# Mutating a nanobody against a bacterial MaoC family dehydratase

Target dehydratase: MVPARQGPLPLLRGARGCRGQEARHRGLRRDGRAEPVSKVAGKTYPQVETRLEADHVRAFAEAIGADPQAGVPPTYAAVYALFSTAVQLYGDEDAAVDFQHLLHSEQEFSWTRHPEVGETVLARGRVEEDVERRNLRFLTYATSVDSGGEPLCSSRMVNVIRG

Starting nanobody: DVQLVESGGGVVQPGGSLRLSCVASGYALLYIEFGWYRQAPGKEREKVAHILYGSPAVYADSAKGRFTISRDESKNTVYLQMNSLRPEDTAAYYCRAFSFLDSSFYWGQGTLVTVSS

Co-folded model of the target and the binder:
């Protein structure tokens, strides 16, 4: 039920091979104007603390049709691993995320373990890639999540936005 | 299920004020963007205002200086304060939200605003 896909990001994974090159190749438009330089490529945002509150986890489980007594649904990572830090990206004027022209958003999560109800985790996000190609912006946001100083989860979100 | 419920529409005289409310349910914690749109009879739906988490509100030219969009995250509610209303503001007003969880827009049912003397 998570709106983002759980698993590989095939379209944008294919573009990963060009990630460094495309970040450096701000090509000219056909009208001769230079492409804008990304203000946020490589930018890291402050870490965010999330406590997996029992009532919030239960409400989320109910909303997605999961058993509210079965602990933390794996899709709750969208909350603690991604959305908790992604609001910093969306609110960053330099990132200028244009939701009216958002064509596609894909999300991938990876765990060493799942957190438990009541656990406090720390998430930190970084703009992994922000490149423009053929009037499409590919904005990749990666996060890492720790608990008690140990890695727990990571996420990667790719947004495709029409320019 | 995501549901948006608008309220606060009604009949007012020119120069009057109304406050519209939109309560979102379902995946309430992950609505990243709310907007107000309106559709007058025989016209296309047009944006009035939107508010994106962490950013200043954005208004259509017709609303600037008269309308204010705001958000109460504790109630998962977005408001549109409409002042100095004019007959041309008469329309059905719709709330729209973007849900981060499924990358989809959701619309409310609309609330009618009539401005007449």
């Amino acid at each position: 039920m998570v709106p983002a896909r759980q698993g590989p990001l095939p379209l944008l994974r294919g573009a990963r091979g060009c990630r460094g090159q495309e970040a450096r190749h701000r090509g000219l438009r056909r009208d001769g104007r230079a492409e804008p330089v990304s203000k946020v490529a490589g930018k890291t945002y402050p870490q965010v603390e999330t406590r997996l509150e029992a009532d919030h986890v239960r409400a989320f489980a109910e909303a997605i049709g999961a058993d509210p007594q079965a602990g933390v649904p794996p899709t709750y990572a969208a909350v603690y691993a991604l959305f908790s830090t992604a609001v910093q990206l969306y609110g960053d004027e330099d990132a200028a995320v244009d939701f009216q022209h958002l064509l596609h958003s894909e999300q991938e999560f990876s765990w060493t373990r799942h957190p438990e109800v009541g656990e406090t985790v720390l998430a930190r996000g970084r703009v992994e890639e922000d490149v423009e190609r053929r009037n499409l912006r590919f904005l990749t946001y990666a996060t890492s999540v720790d608990s008690g100083g140990e890695p727990l989860c990571s996420s990667r979100m790719v947004n495709v936005i029409r320019g | 299920d995501v549901q948006l419920v608008e309220s606060g529409g009604g009949v007012v005289q020119p120069g009057g004020s109304l406050r519209l409310s939109c309560v979102a349910s379902g995946y309430a914690l992950l609505y990243i963007e709310f907007g107000w749109y309106r559709q007058a009879p025989g016209k296309e739906r047009e944006k009035v205002a939107h508010i994106l988490y962490g950013s200043p509100a954005v208004y259509a030219d017709s609303a600037k200086g008269r309308f204010t969009i705001s958000r109460d995250e504790s109630k998962n509610t977005v408001y549109l304060q409409m002042n100095s209303l004019r007959p041309e503001d008469t329309a059905a007003y719709y709330c729209r939200a973007f849900s981060f969880l499924d990358s989809s827009f959701y619309w409310g049912q609309g609330t009618l605003v009539t401005v007449s003397s």

The site takes in a helical stretch of the target from Ala78 to Gly91, strand residues Ser105, Gln107 and Met157, and loops that include Leu9, Phe99 and Gln100. Numbering is sequential along each chain rather than by an antibody scheme, and mutated residues always belong to the binder.

All structures and binding changes here are computed, not measured in the lab. Each trial mutates the current lead, the best design so far. The first lead is the starting nanobody, which cannot be placed reliably on the target.

## Trial 1: lysine in place of Tyr27

The predicted effect of this CDR1 mutation on binding is unfavorable. A flexible, charged chain replaces an aromatic ring, but neither design docks reliably, so contacts cannot explain the loss.

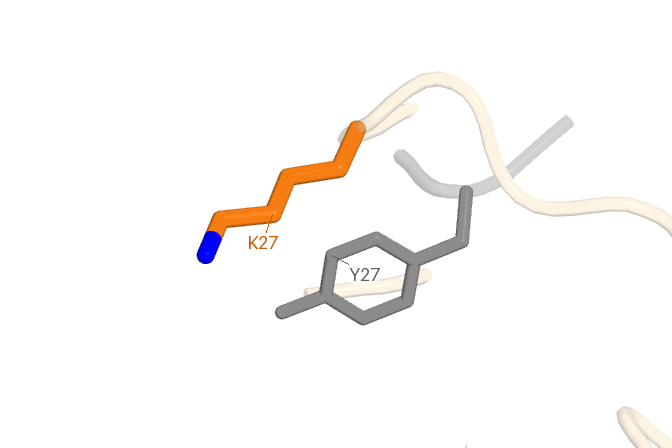
Lysine in place of Tyr27 (old side chain gray, new orange), with the old binder overlaid on the new pose and no target residue (blue in later close-ups) near enough to draw. Each close-up shows one of several predicted models, with close polar atoms joined by dashes; the description keeps to bonds found in a majority of the models.

## Trial 2: phenylalanine in place of Leu29

Once this CDR1 mutation is introduced, the binder is predicted to be neither tighter nor weaker. The larger hydrophobic side chain leaves the pose unresolved, and the starting design stays.

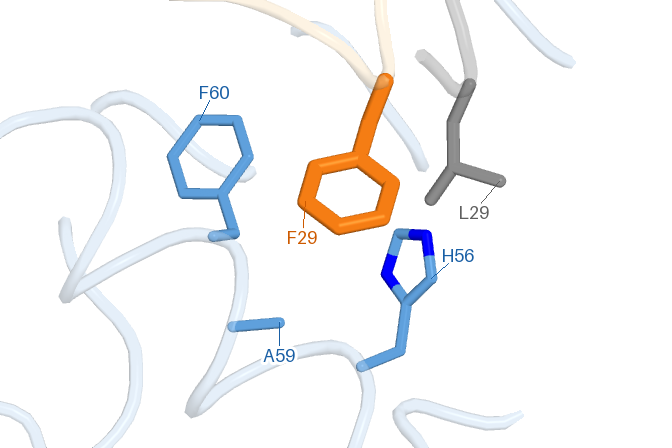
Phenylalanine in place of Leu29, with target His56, Ala59 and Phe60.

## Trial 3: phenylalanine in place of Leu101

What this CDR3 mutation produces is weaker predicted binding. Phenylalanine is bulkier and stiffer than leucine, though without a dependable pose the cause is unknown.

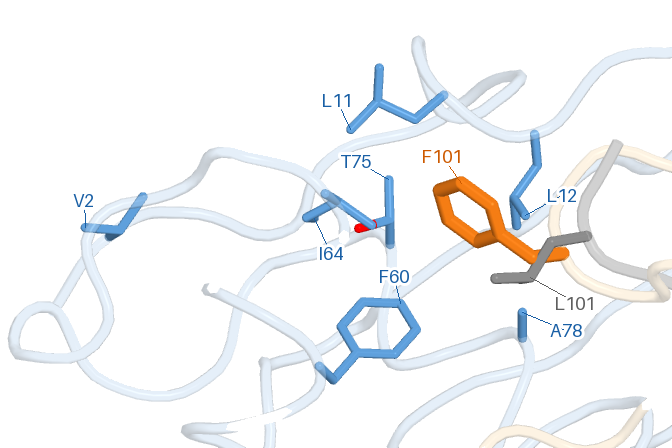
Phenylalanine in place of Leu101, with target residues including Leu11, Phe60 and Ile64.

## Trial 4: serine in place of Leu52, tyrosine in place of Asp102

Against the current lead, this variant loses on predicted affinity. CDR2 gives up a hydrophobic side chain while CDR3 trades a charge for a ring. Placement remains uncertain, and the two effects cannot be separated.

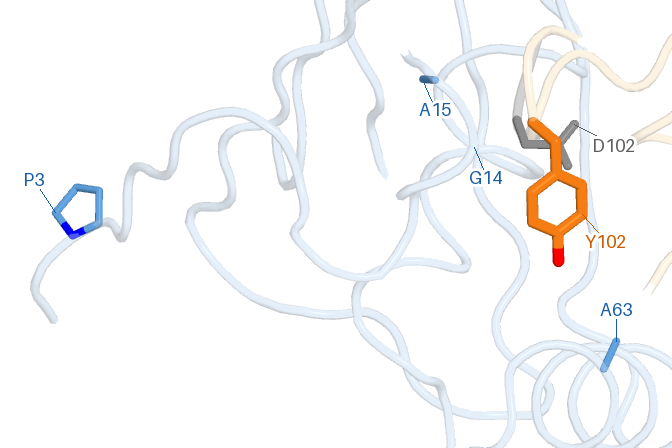
Tyrosine in place of Asp102, with target Pro3, Gly14, Ala15 and Ala63.

## Trial 5: isoleucine in place of Tyr31

This CDR1 mutation has a favorable predicted effect and gives a new lead. The binder now adopts a defined pose, although Ile31 makes no lasting contact with the target. The benefit may be indirect, perhaps through the shape of the loop.

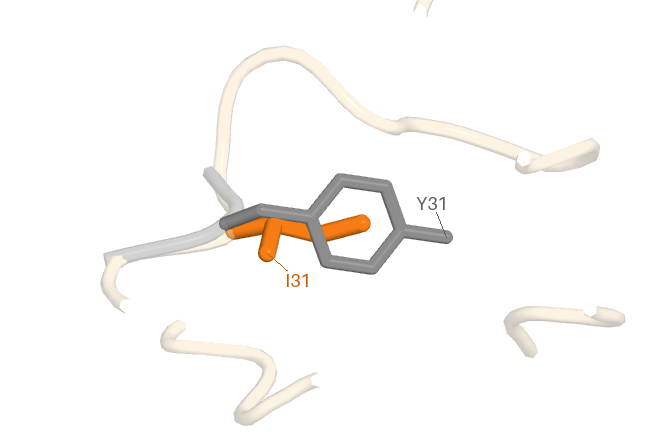
Isoleucine in place of Tyr31, with no target residue near enough to draw.

## Trial 6: valine in place of Leu52

With this CDR2 mutation, the nanobody becomes a weaker predicted binder. Leu52 rests against target Phe99, whereas the valine variant has no reliable pose. In this lead's arrangement, the shorter side chain may not reach the ring.

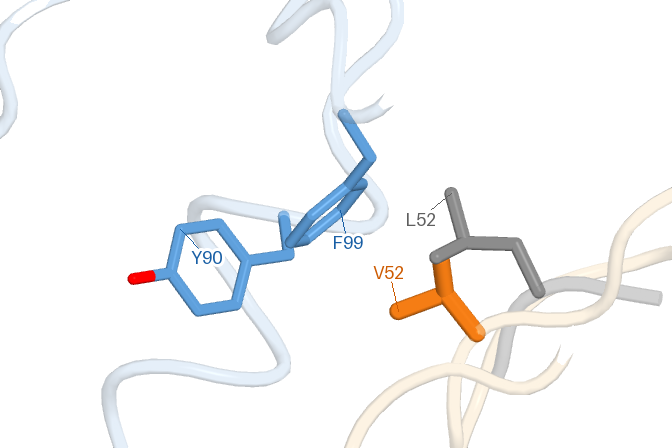
Valine in place of Leu52, with target Tyr90 and Phe99.

## Trial 7: proline in place of Glu33, leucine in place of Tyr53, lysine in place of Arg96, valine in place of Phe100

These mutations, spanning all three CDRs, produce far weaker predicted binding, and the pose dissolves. In the lead, Glu33 has no stable contact, Tyr53 lies against target Val87, and Arg96 hydrogen-bonds to target Gln100. Binder Phe100 nestles among target Leu82, Phe83, Ala86, Tyr90 and Met157, with a backbone hydrogen bond to target Gln107. Valine may be too small for that hydrophobic patch, but any of the four could be responsible.

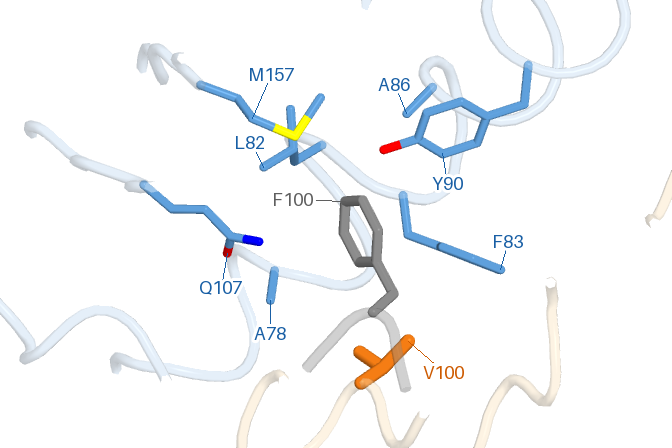
Valine in place of Phe100, overlaid on the earlier pose, with target residues including Leu82, Phe83 and Gln107.

## Trial 8: threonine in place of Asp102

This CDR3 variant ties with the current lead on predicted affinity and is not kept. Neither side chain holds a contact with the target. The pose moves and binder Tyr27 gains a hydrogen bond to the backbone of target Ile64, without evident benefit.

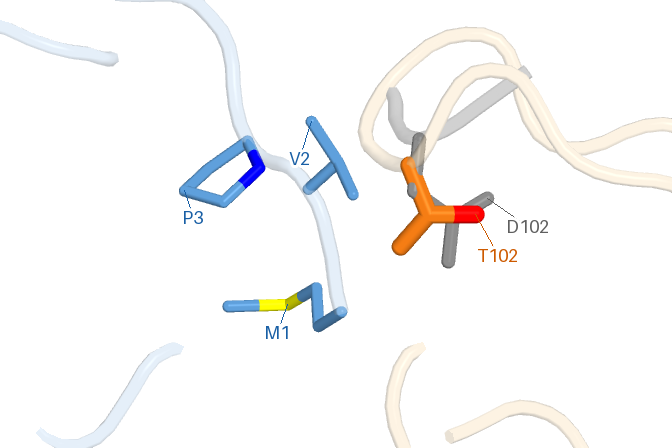
Threonine in place of Asp102, with target Met1, Val2 and Pro3.

## Trial 9: glutamate in place of Leu30

The computed effect of this CDR1 mutation on binding is unfavorable. Leu30 sits against target Val79 and Phe83, and with glutamate the pose becomes uncertain. Burying a carboxylate against these nonpolar side chains probably costs hydration that nothing repays.

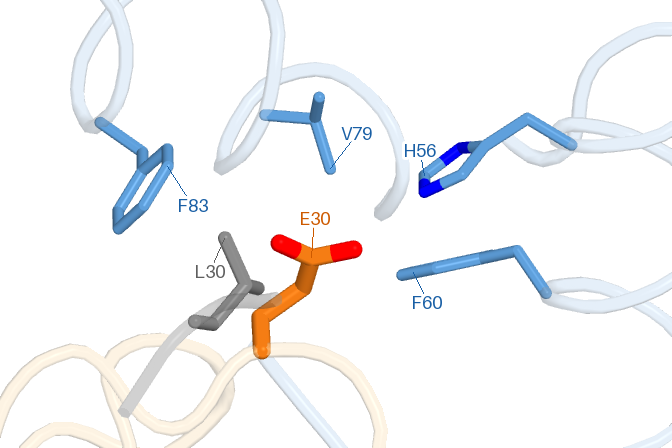
Glutamate in place of Leu30, with target His56, Phe60, Val79 and Phe83.

## Trial 10: proline in place of Leu29, asparagine in place of Phe105

Once this pair is introduced, the binder is predicted to be tighter and becomes the current lead. In CDR1, Leu29 contacts target His56, while Pro29 meets target Ala63. In CDR3, Phe105 only grazes target Phe99, whereas Asn105 hydrogen-bonds to its backbone.

As the pose shifts, binder Ile32, Glu33 and framework Tyr37 gain contacts with target Val87, Phe99 and Gln100, respectively, while binder Tyr53 leaves target Val87. A stiffer loop and the new hydrogen bond could both contribute.

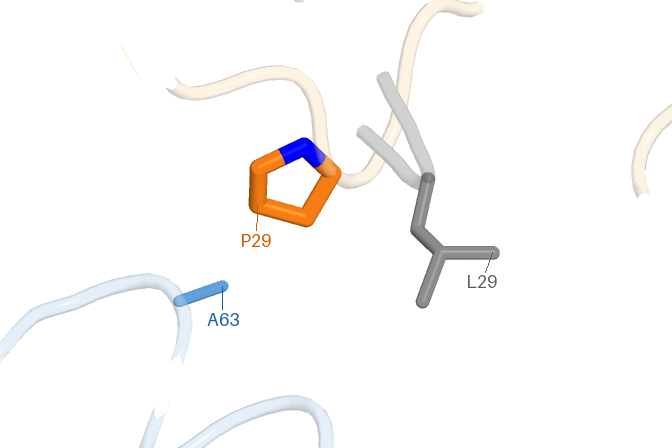
Proline in place of Leu29, with target Ala63 and the old binder overlaid on the new pose.

## Trial 11: alanine in place of Asp102

This CDR3 mutation produces far tighter predicted binding and is carried forward. The pose shifts, but neither residue keeps a contact with the target, so direct interactions do not explain the gain. Charge removal may not be the whole story, since neutral threonine only tied in the previous lead. Alanine's small size may also suit the loop.

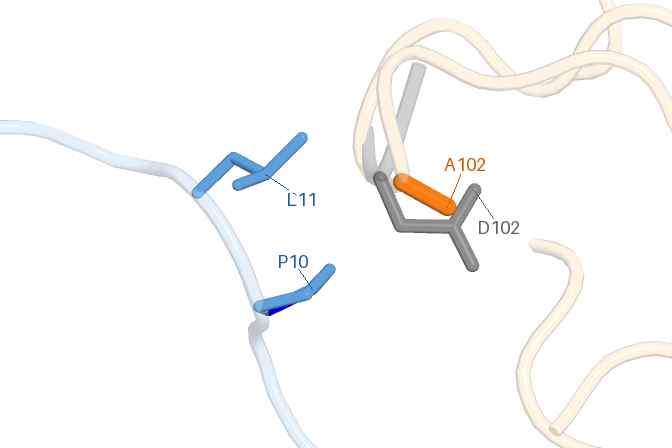
Alanine in place of Asp102, with target Pro10 and Leu11.

## Trial 12: leucine in place of Tyr27, leucine in place of Glu33, proline in place of Tyr53, asparagine in place of Ser103

Against the current lead, this variant loses heavily on predicted affinity and no longer docks reliably. All four original residues touch the target. Tyr27 meets target Gln6, Leu9 and Ile64, Glu33 meets target Phe99, and Tyr53 now covers target Phe83 and Val87. Ser103, in CDR3, hydrogen-bonds to target Gln107 and the backbone of target Ser105. Asparagine may be too long for that geometry, and proline may distort CDR2, but neither is tested alone.

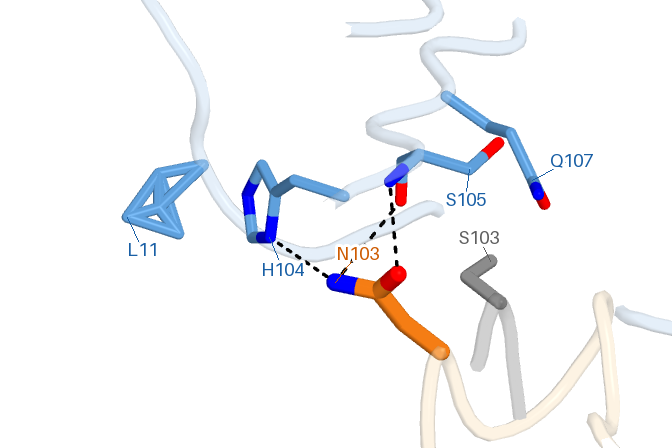
Asparagine in place of Ser103, with target Leu11, His104, Ser105 and Gln107.

## Trial 13: glutamine in place of Tyr27, valine in place of Leu30, alanine in place of Leu52, isoleucine in place of Tyr53

The predicted effect on binding is strongly unfavorable, and the pose is lost. Besides the two tyrosines, the mutations replace Leu30, which contacts target Phe60, Ala78, Val79 and Phe83, and Leu52, which contacts target Tyr90 and Phe99. Shrinking all four side chains probably strips too much nonpolar surface from CDR1 and CDR2.

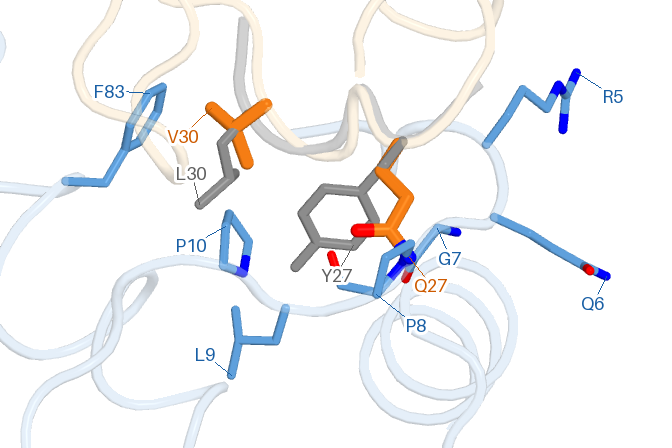
Valine in place of Leu30 and glutamine in place of Tyr27, overlaid on the earlier pose, with target residues including Gln6, Leu9 and Phe83.

## Trial 14: threonine in place of Tyr53

With this CDR2 mutation, the nanobody is expected to bind more weakly. Tyrosine spans target Phe83 and Val87, while threonine reaches only Phe83. Binder Ile32 also loses target Val87, suggesting that a broad ring helps seat the binder along the helix.

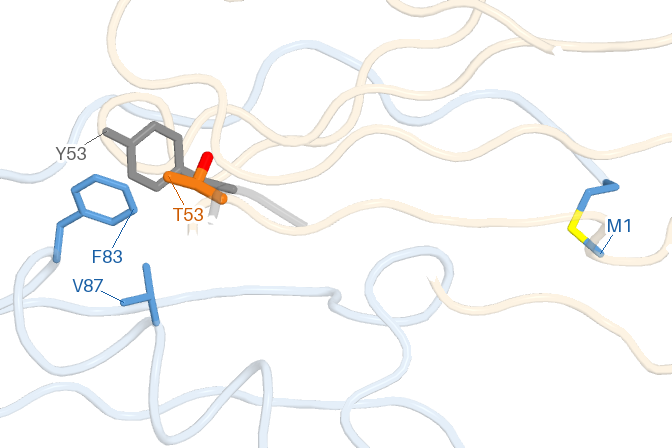
Threonine in place of Tyr53, with target Met1, Phe83 and Val87.

## Trial 15: valine in place of Leu52, aspartate in place of Ser99, leucine in place of Phe100, alanine in place of Ser104

Together, these mutations produce tighter predicted binding and a new lead. In a shifted pose, Val52 keeps leucine's contacts with target Tyr90 and Phe99 and adds target Val87 and Gly91. In CDR3, Leu100 covers less than phenylalanine, giving up target Ala86, Tyr90 and Met157, but retains target Leu82 and Phe83 and the backbone hydrogen bond to target Gln107. Binder positions 99 and 104 make no persistent contact before or after.

Binder Ile32 moves onto target Ala86 and off target Phe99, binder Phe98 gains target Tyr90, and the salt bridge from binder Lys47 to target Asp98 disappears. Smaller side chains may let their neighbors settle against the helix. No single mutation can take the credit, and valine alone was unfavorable in trial 6, so its fit appears to depend on context.

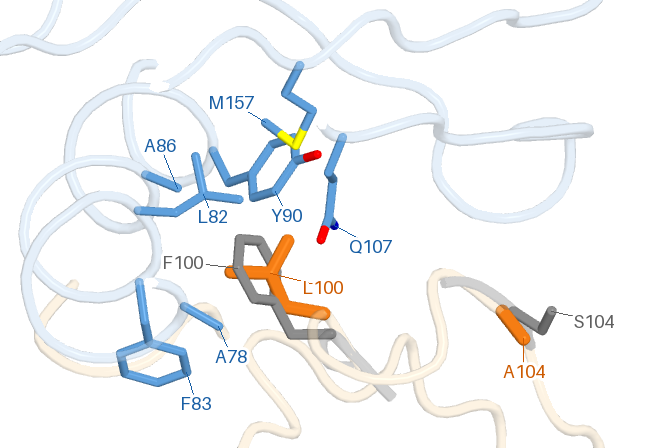
Leucine in place of Phe100 and alanine in place of Ser104, with target residues including Leu82, Phe83 and Gln107.

## Trial 16: phenylalanine in place of Tyr53

This CDR2 variant ties on predicted affinity, so tyrosine stays. The pose moves, yet both rings contact target Phe83 and Val87. Taken with the threonine result, this suggests that the ring matters and the hydroxyl adds little.

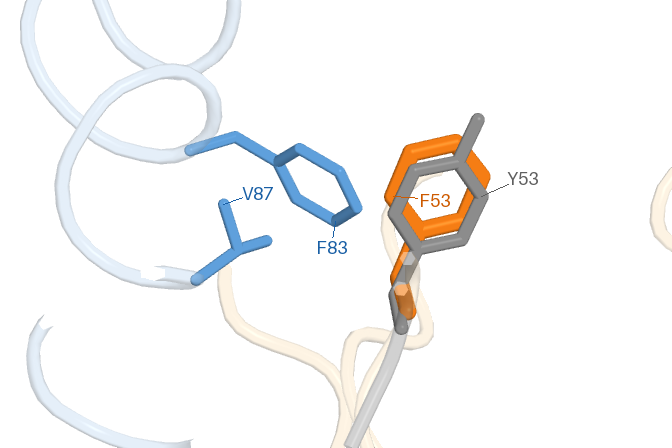
Phenylalanine in place of Tyr53, with target Phe83 and Val87.

## Trial 17: valine in place of Arg96

The modelled effect of this CDR3 mutation on binding is strongly unfavorable. Arginine lies against target Phe99 and Gln100, whereas valine loses touch with the target and the pose shifts. Arginine's reach and flat guanidinium group probably suit this loop, and no salt bridge is involved.

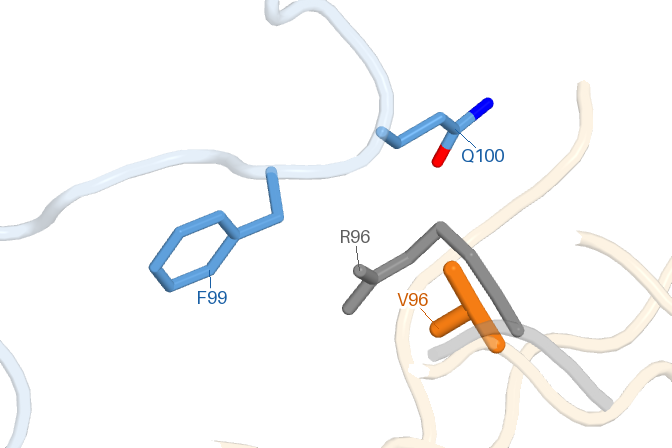
Valine in place of Arg96, with target Phe99 and Gln100.

## Trial 18: alanine in place of Gly26, valine in place of Pro29, tyrosine in place of Leu101, aspartate in place of Asn105

Once these mutations are introduced, the binder is predicted to be far weaker. In CDR1, Gly26 brushes target Ala4 and Ala26 brushes target Ala63. Pro29 only skims target Leu9, while Val29 contacts target Phe60, Ala63 and Ile64. In CDR3, Leu101 grazes target Ala78, while Tyr101 meets target Phe60, Ile64 and Thr75.

However, Asp105 loses asparagine's hydrogen bonds to the backbone of target Phe99 and Leu102, plausibly because a carboxylate cannot donate them. The pose shifts, and binder Arg96 leaves target Gln100. The new packing seems not to repay these losses, though no mutation is isolated.

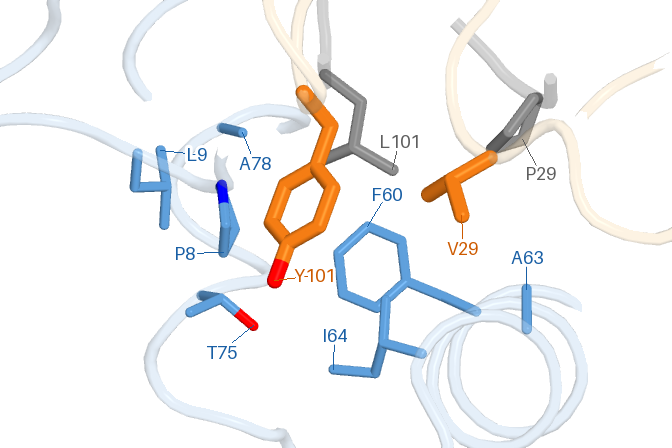
Tyrosine in place of Leu101 and valine in place of Pro29, with target residues including Phe60, Ala63 and Ile64.

## The final design

The best design comes from trial 15 and carries Pro29, Ile31, Val52, Asp99, Leu100, Ala102, Ala104 and Asn105. It has a confidently modelled interface and far better predicted binding than the start.

Final nanobody: DVQLVESGGGVVQPGGSLRLSCVASGYAPLIIEFGWYRQAPGKEREKVAHIVYGSPAVYADSAKGRFTISRDESKNTVYLQMNSLRPEDTAAYYCRAFDLLASANYWGQGTLVTVSS

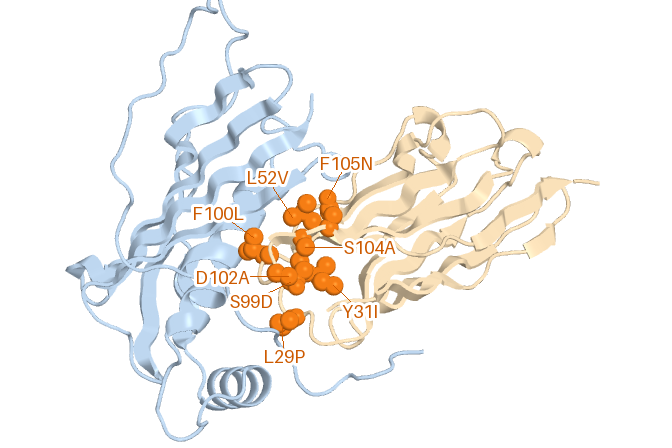
The final complex, with the target pale blue, the binder pale orange and side chains that differ from the start as orange spheres.

## What this target wants from a binder

The predictions favor hydrophobic cover over the target's helical stretch from Ala78 to Gly91. Binder Leu30, Ile32, Val52 and Leu100 supply aliphatic side chains, alongside an aromatic ring at position 53. Binder Phe98 bridges target Tyr90, Phe99, Leu102 and Ser105, while binder Tyr27 rests against target Pro10.

At the target's Phe99 and Gln100 loop, they favor a long arginine at binder position 96, flanked by binder Glu33, Tyr37 and Trp107. Polar anchors complete the interface: binder Asn105 hydrogen-bonds to that loop's backbone, binder Ser103 to target Ser105 and Gln107, and the backbone of binder Leu100 to target Gln107. Outside the direct contacts, isoleucine at binder position 31 and alanine at 102 are favored.

The predictions argue against a negative charge at binder position 30, a small polar residue at 53 and a short side chain at 96. Less certainly, they disfavor aspartate at 105 and shrinking several CDR1 and CDR2 contact residues together.